# Designing a minibinder for a DUF1456 protein

The target is a DUF1456 domain-containing protein from Colwellia sp. 75C3, or possibly one domain of it. Its site spans several helices and loops, mixing hydrophobic side chains with lysines and arginines.

Target sequence: MINNDILRRIRTIFDLTDEKIISTFALSQCEISTDQLANFFKEKDDSAYQAIEDVQFSSFLNGLITAKRGPSEGPARENEQELTNNMIFNKVKIALSLKAEEVISILELAELSLDKHELSALFRNVSNKHYKNCSDEVLSAFLKGLKIKSQ

Starting binder, 63 residues: MKKLEDLTADELKEVIRAYIEEWLGFDPDEVYTEEELEEAAENKEWVTEYFFREFYYEYAARQ

Here is the predicted structure of the unmutated complex.
């Protein structure tokens, strides 16, 4: 999935203003100008379209967690250079403080059925033998279910 | 309090159990067996990860 599309969906789900989005990036020391943000939301065939890099989108998602849970009392948070669907899913889930049952219900709103064992495999440590990659279909269903729930 | 690196495997297992429940939002006893939790602790799963380390020091401060 494309980071720009995920951000656009998150903006709709949380009803975020441009100011809130920029300040969320800034919580993770990622400075985004008003013009950059406008270019993130351009259509992909627009000459001013600007793709969001993984490190930028990691910064936004970490900023979203910081807004919910407060600043770290330890070292500054590190922004991941590469994002997987598992990481994106997990960061949004954590930012919303969702329990496994709530995530399952959200996925079912988008007509996707996972049980708790299948779901937990997406959030295990990457070295764990039961770790499973999160497909684009699963991540998209989660975001769709969040939008349905927010209505 | 103890540094995360100084925890015994049994101590780390209990931190992992708390992390699964409080941070990840799962009932650890429903989705892990005891053997799987012991293996995760022995393998030091998450120990180098930023959010796990942050969780530990907040968790330890509450003990």
């Amino acid at each position: 999935m494309i980071n720009n599309d995920i951000l656009r969906r998150i903006r709709t789900i949380f009803d975020l203003t441009d100011e809130k989005i920029i300040s969320t990036f800034a919580l993770s020391q990622c400075e985004i100008s008003t013009d950059q943000l406008a270019n993130f939301f351009k259509e992909k065939d627009d000459s001013a379209y600007q793709a969001i890099e993984d490190v930028q989108f990691s910064s936004f998602l970490n900023g979203l967690i910081t807004a919910k849970r407060g600043p770290s009392e330890g070292p500054a948070r590190e922004n991941e250079q590469e994002l997987t669907n598992n990481m994106i899913f997990n960061k949004v889930k954590i930012a919303l403080s969702l329990k496994a049952e709530e995530v399952i219900s959200i996925l079912e709103l988008a007509e996707l059925s996972l049980d708790k064992h299948e779901l937990s495999a997406l959030f295990r440590n990457v070295s764990n033998k039961h770790y499973k990659n999160c497909s684009d279909e699963v991540l998209s269903a989660f975001l769709k279910g969040l939008k349905i729930k927010s209505q | 309090m103890k540094k995360l690196e100084d925890l015994t495997a049994d101590e780390l297992k209990e931190v992992i159990r708390a992390y699964i429940e409080e941070w990840l939002g799962f009932d650890p006893d429903e989705v892990y067996t005891e053997e799987e939790l012991e293996e995760a602790a022995e393998n030091k799963e998450w120990v180098t990860e930023y959010f796990f380390r942050e969780f530990y020091y907040e968790y330890a401060a509450r003990q």

All structures and effects here are model predictions, untested by experiment. Each variant mutates the running best, initially the starting binder, and is compared with it. Mutations carry forward only where stated.

## The loop after helix 1, and helix 3

Q: Binder F26 packs against target A100, L119, S120 and F123, while E39 grazes target K129. What does F26Y+E39A do?

A: Predicted binding is sharply reduced. Y26 reaches target K116 and hydrogen-bonds to the S120 backbone but loses F123; A39 has no steady contact. The hydroxyl may suit this largely hydrophobic patch poorly, though neither mutation is isolated.

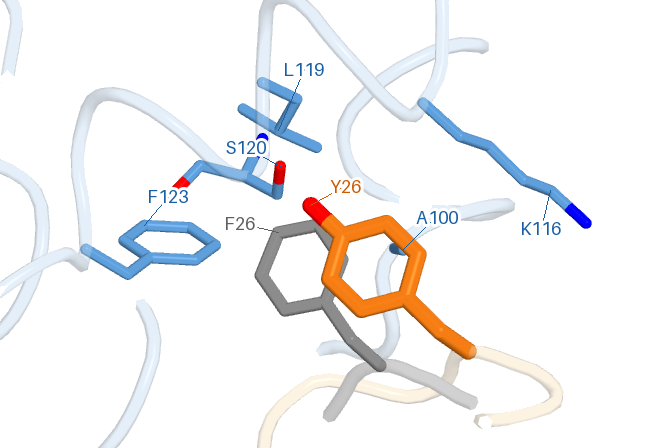
F26Y by target A100, K116, L119, S120 and F123, with the old side chain gray, the new orange and target residues blue. In every panel, a dashed line is a polar contact in that particular model; the text follows the consensus of the predictions, so the two can differ.

Q: Binder Y50 packs on target A76 and R77, hydrogen-bonding to the latter; E39 is peripheral. How does E39L+Y50W fare?

A: It is predicted to be tolerated. L39 makes no lasting contact. W50 covers target N62, I65 and E80, but binder F51 loses N62 and I65, so the rings may simply trade contacts.

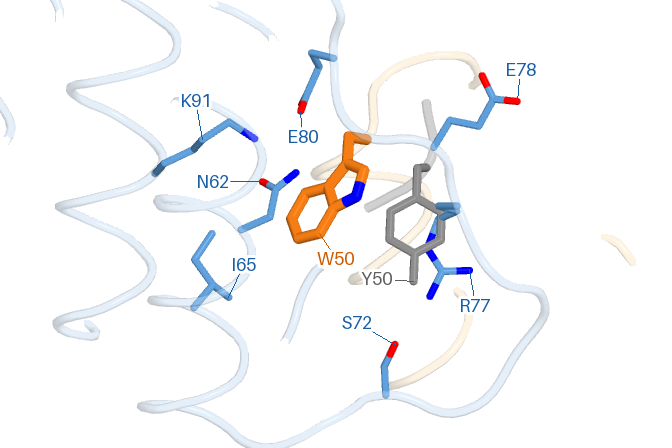
Y50W near target N62, I65, R77 and E80.

Q: Binder E21 only brushes target K99. What follows from E21M?

A: Predicted binding is unchanged. Methionine is just as marginal, suggesting that the charge contributes little.

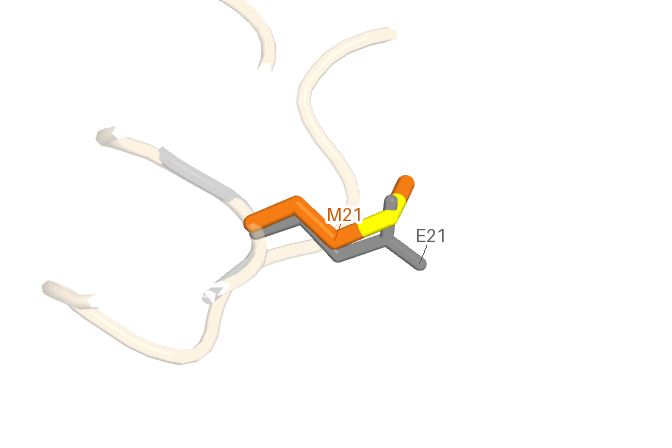
E21M, with no target residue close enough to draw.

Q: Binder E36 hydrogen-bonds to target H130, and F51 packs on target N62, I65 and R77. What about E36T+F51W?

A: It underperforms badly in silico. T36 loses the bond, and W51 exchanges target R77 for K91 and I94. The missing bond or the bulkier ring could be responsible.

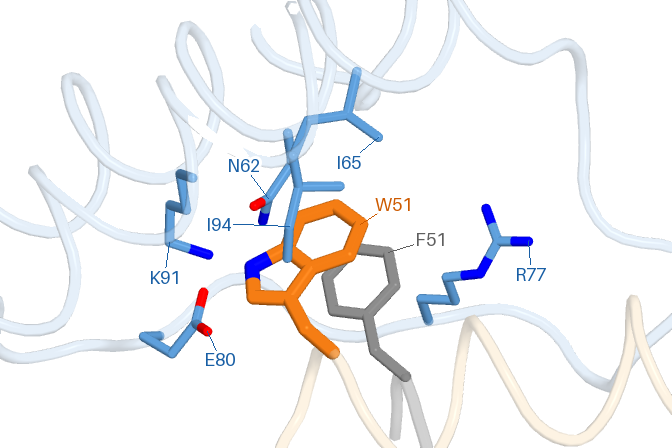
F51W among target N62, I65, R77, K91 and I94.

## The binder's middle segment and its flanks

Q: Binder V31 packs on target K116 and S120, its backbone bonding to R124; E49 hydrogen-bonds to target N125. What is the effect of V31A+E49L?

A: The pair is predicted to be very damaging. Both new residues merely skim the target. Alanine offers less packing surface and leucine's side chain cannot hydrogen-bond, but their effects are not separated.

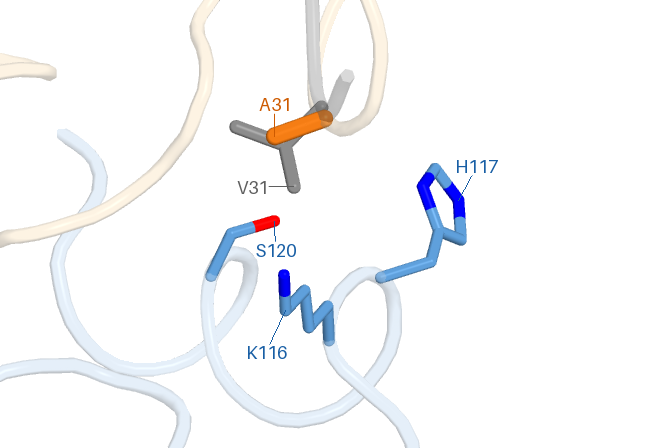
V31A beside target K116, H117 and S120.

Q: Binder E39 lies at the fringe of target K129. How does E39D compare?

A: Predicted binding stays level. The shorter acid has no steady contact. Such indifference at position 39 makes F26Y the likelier cause of the first variant's drop.

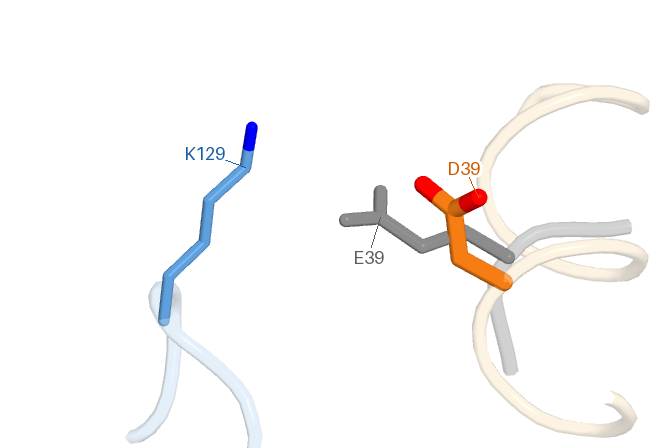
E39D near target K129.

Q: Binder E21 grazes target K99. E30 packs and forms a salt bridge with target K116, bonds through its backbone to H117, and sits near the like-charged E101. What does E21P+E30S do?

A: Predicted binding falls steeply. P21 has no steady contact, and S30 only brushes target K116 and H117. The lost salt bridge may matter, as may proline's tendency to disrupt a helix.

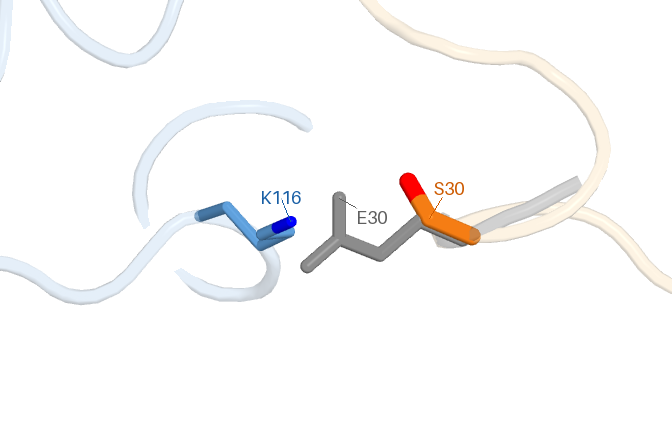
E30S beside target K116.

Q: Binder G25 makes a backbone-to-backbone hydrogen bond with target A100, next to F26's hydrophobic patch. What happens with G25V+F26Q?

A: It underperforms in silico. The binder adopts a different pose, with V25 against target K116, H117 and S120 and Q26 barely reaching H117. Losing both glycine's flexibility and the aromatic ring probably unseats the loop.

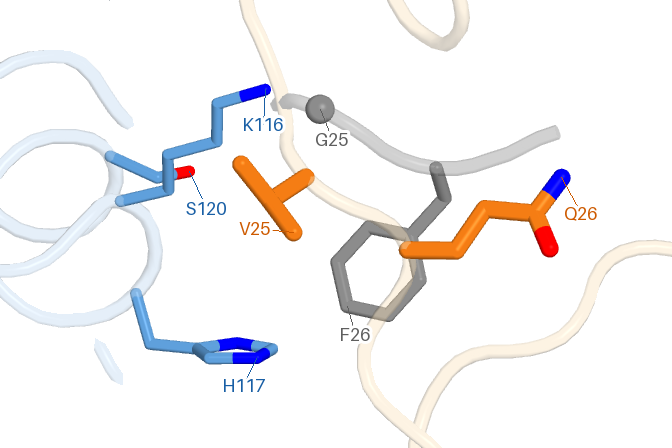
G25V+F26Q near target K116, H117 and S120, with the old binder laid onto the new pose.

Q: Binder E30 pairs with target K116, and Y32 rests on target R124. How does E30I+Y32H fare?

A: It is predicted to be severely damaging. No reliable pose emerges, so new contacts are unknown. Removing the acid and shrinking the ring are both plausible causes.

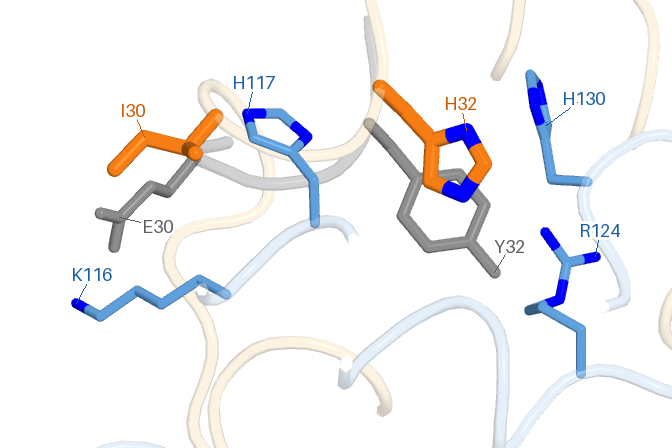
E30I+Y32H with target K116, H117, R124 and H130.

## Helix 3 and the turn after helix 1

Q: Binder E54 packs on and hydrogen-bonds to target S72, and forms a salt bridge with R77. What does E54D do?

A: Predicted binding is improved, and this variant becomes the running best. D54 keeps both polar interactions. Binder W23 gains target I65 and binder E45 pairs with target R124, while binder V31 loses contacts. The shorter acid may let the binder settle differently, though the contacts offer no clear explanation.

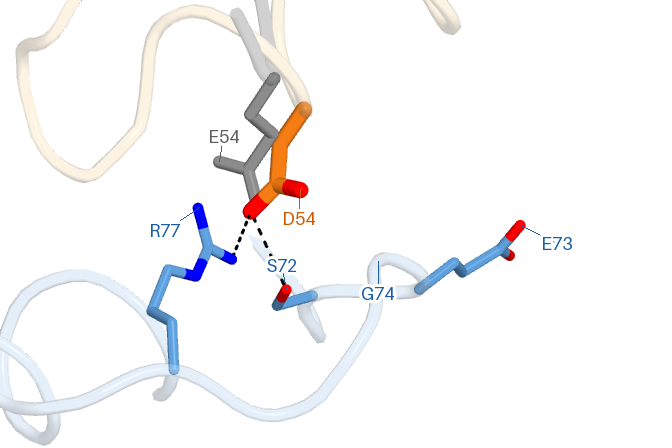
E54D near target S72, E73, G74 and R77.

Q: Binder F51 now packs on target N62 and I65, while D54 bonds to target S72 and R77. What about F51T+D54F?

A: It outperforms in silico and becomes the running best. T51 touches target I94, and F54 spreads across target I65, T66, R69, S72 and R77. A smaller residue at 51 may make room for the ring at 54, but neither earns the credit alone.

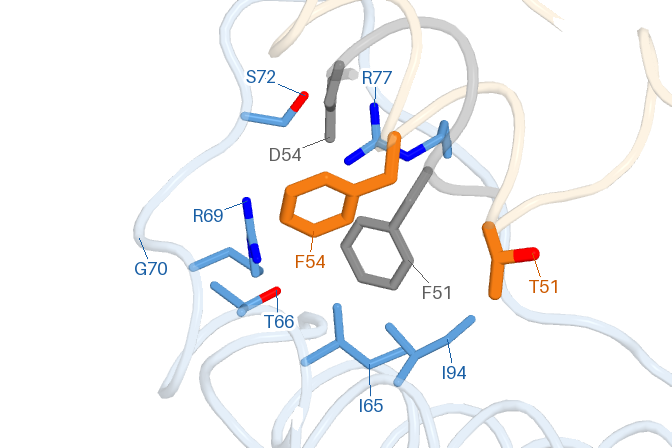
F51T+D54F among target I65, T66, R69, S72, R77 and I94.

Q: Binder G25 still bonds to target A100, and F26 occupies the adjoining patch. What follows from G25N+F26W?

A: Predicted binding is greatly reduced. W26 keeps the patch and adds target K116, but N25 gives up A100 for the backbones of target S97 and L98. The turn may not accommodate larger residues.

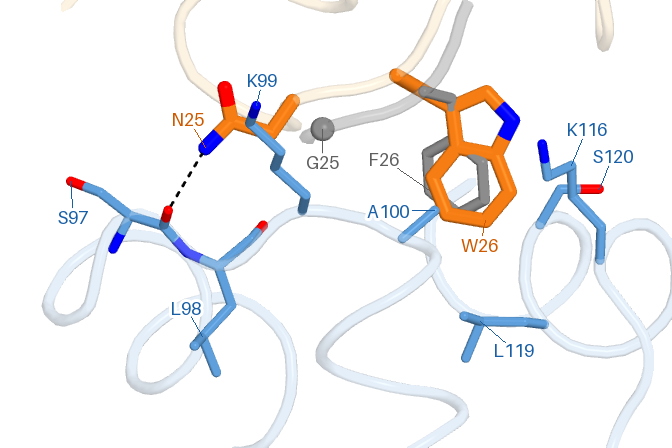
G25N+F26W near target S97, L98, K99, A100, K116, L119 and S120.

Q: Binder M1 grazes target E73, and F54 covers the surface from target I65 to R77. How does M1H+F54E compare?

A: It is predicted to be tolerated. H1 hydrogen-bonds to target E73, while E54 bonds to target S72 and pairs with R77. These polar interactions may offset the lost packing.

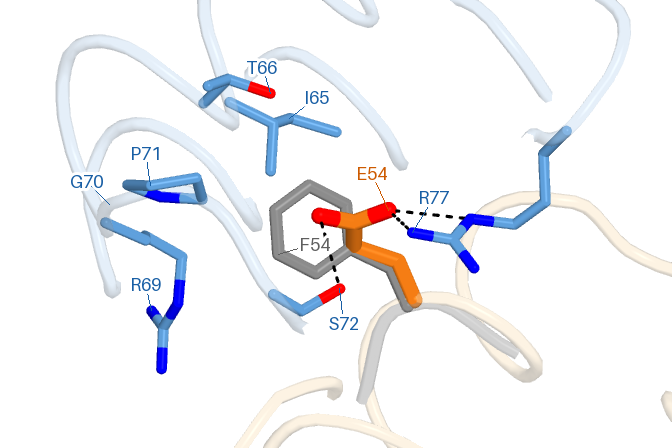
F54E beside target I65, T66, R69, S72 and R77.

Q: Binder G25 bonds to target A100, and E58 lightly touches target R69. What does G25I+E58L do?

A: It underperforms by a wide margin in silico. I25 packs on target K99 without the A100 bond; L58 has no steady contact. Every glycine replacement has lost that bond, suggesting a backbone requirement, though each came with another mutation.

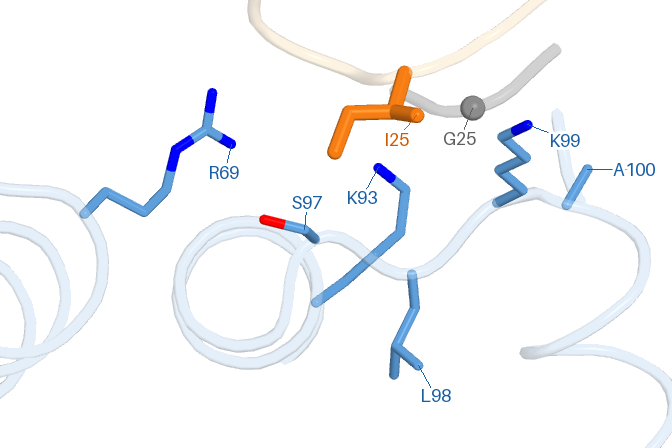
G25I near target K93, S97, L98, K99 and A100.

Q: Binder W46 packs on target R124 and N125, and F54 lies across target I65, R69 and R77. What about W46F+F54D?

A: Predicted binding is essentially unchanged. F46 keeps both contacts, and D54 forms a salt bridge with target R77. With T51 present, position 54 apparently accepts an acid or a ring.

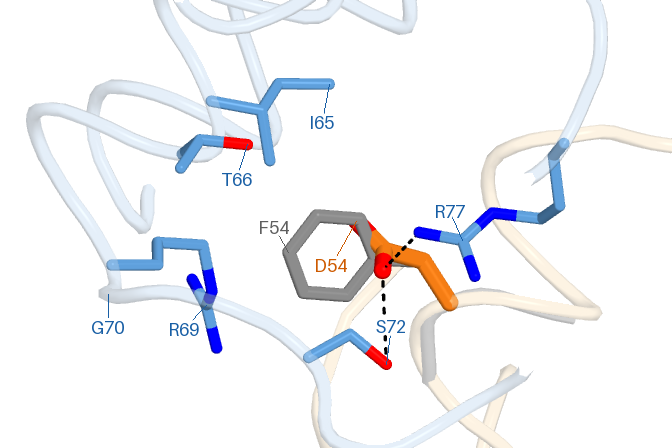
F54D beside target I65, T66, R69, S72 and R77.

## Around target F123, N125 and P75

Q: Binder F26 sits against target A100, L119, S120 and F123. What does F26N do alone?

A: It is predicted to be damaging. N26 only skims target A100 and S120, probably because it is too small and polar for the patch.

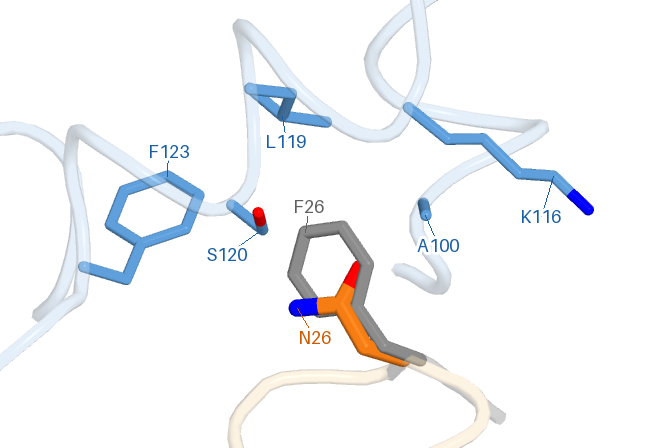
F26N by target A100, K116, L119, S120 and F123.

Q: Binder E38 has no steady contact, while E49 hydrogen-bonds to target N125. How does E38K+E49M fare?

A: Predicted binding holds steady. K38 stays clear and M49 grazes target N90 and N125, while binder W46 gains a bond to the target F123 backbone. E49's bond seems dispensable, casting more suspicion on V31A in the earlier pair.

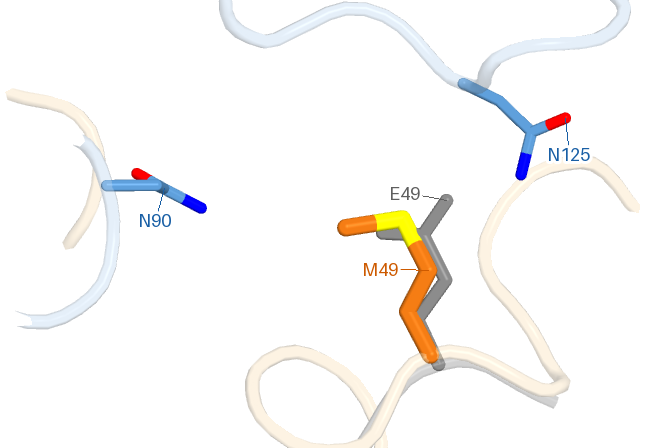
E49M near target N90 and N125.

Q: Binder L24 packs on target F123, its backbone bonding to K93. What is the effect of L24F?

A: Predicted binding is strongly reduced. F24 touches target N90 and F123 but loses the K93 bond. The larger ring probably pushes the backbone out of position.

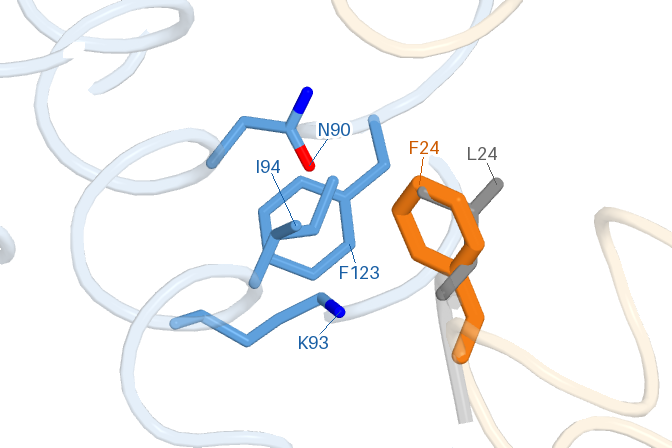
L24F among target N90, K93, I94 and F123.

Q: Binder Y57 packs on target E73, G74 and P75, and E58 brushes target R69. What happens with Y57F+E58Q?

A: The pair is predicted to be highly damaging. Neither residue keeps a steady contact, and the binder also loses bonds to target N125 and N128. The hydroxyl or the charge may help seat helix 3; both variants that remove E58 fare badly.

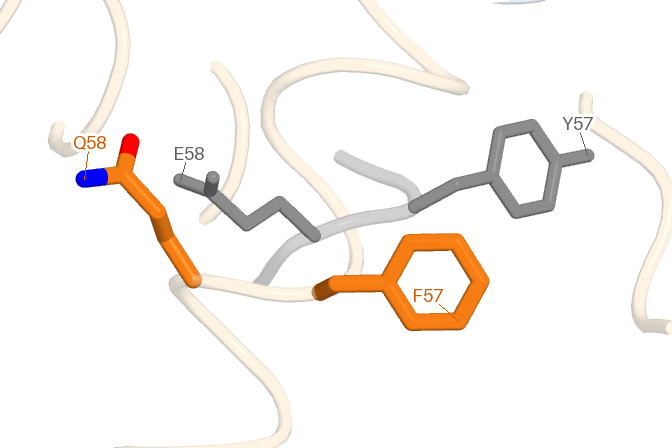
Y57F+E58Q, with the old binder laid onto the new pose and no target residue close enough to draw.

## What the target wants

The overall best carries F51T+E54F relative to the start, reached by way of E54D. It far outperforms the starting binder in silico, with a confidently modelled interface.

Final sequence: MKKLEDLTADELKEVIRAYIEEWLGFDPDEVYTEEELEEAAENKEWVTEYTFRFFYYEYAARQ

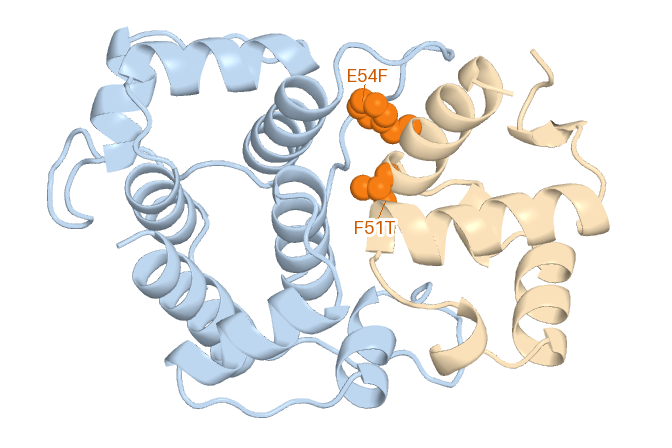
The final complex, with the target pale blue, the binder pale orange and side chains that differ from the start as orange spheres.

The predictions favor keeping binder positions 23–26: W23 against target I65, R69 and I94, leucine at 24 with its backbone bonded to target K93, glycine at 25 against target A100, and phenylalanine at 26 on target L119 and F123. Avoid a ring at 24, side chains at 25, and polar or larger replacements at 26, although the evidence at 25 and on larger rings at 26 comes only from pairs.

On helix 3, they favor a small threonine at 51, with phenylalanine or an acid at 54 facing target R77. Paired mutations also argue for retaining binder E30 for target K116, V31 and Y32 near target S120 and R124, E36 for target H130, Y57 on the target's E73–P75 loop, and the neighboring E58. Binder positions 46 and 50 accept the other aromatic rings tried, while 1, 38, 39 and 49 appear permissive, as does 21 apart from a doubt over proline.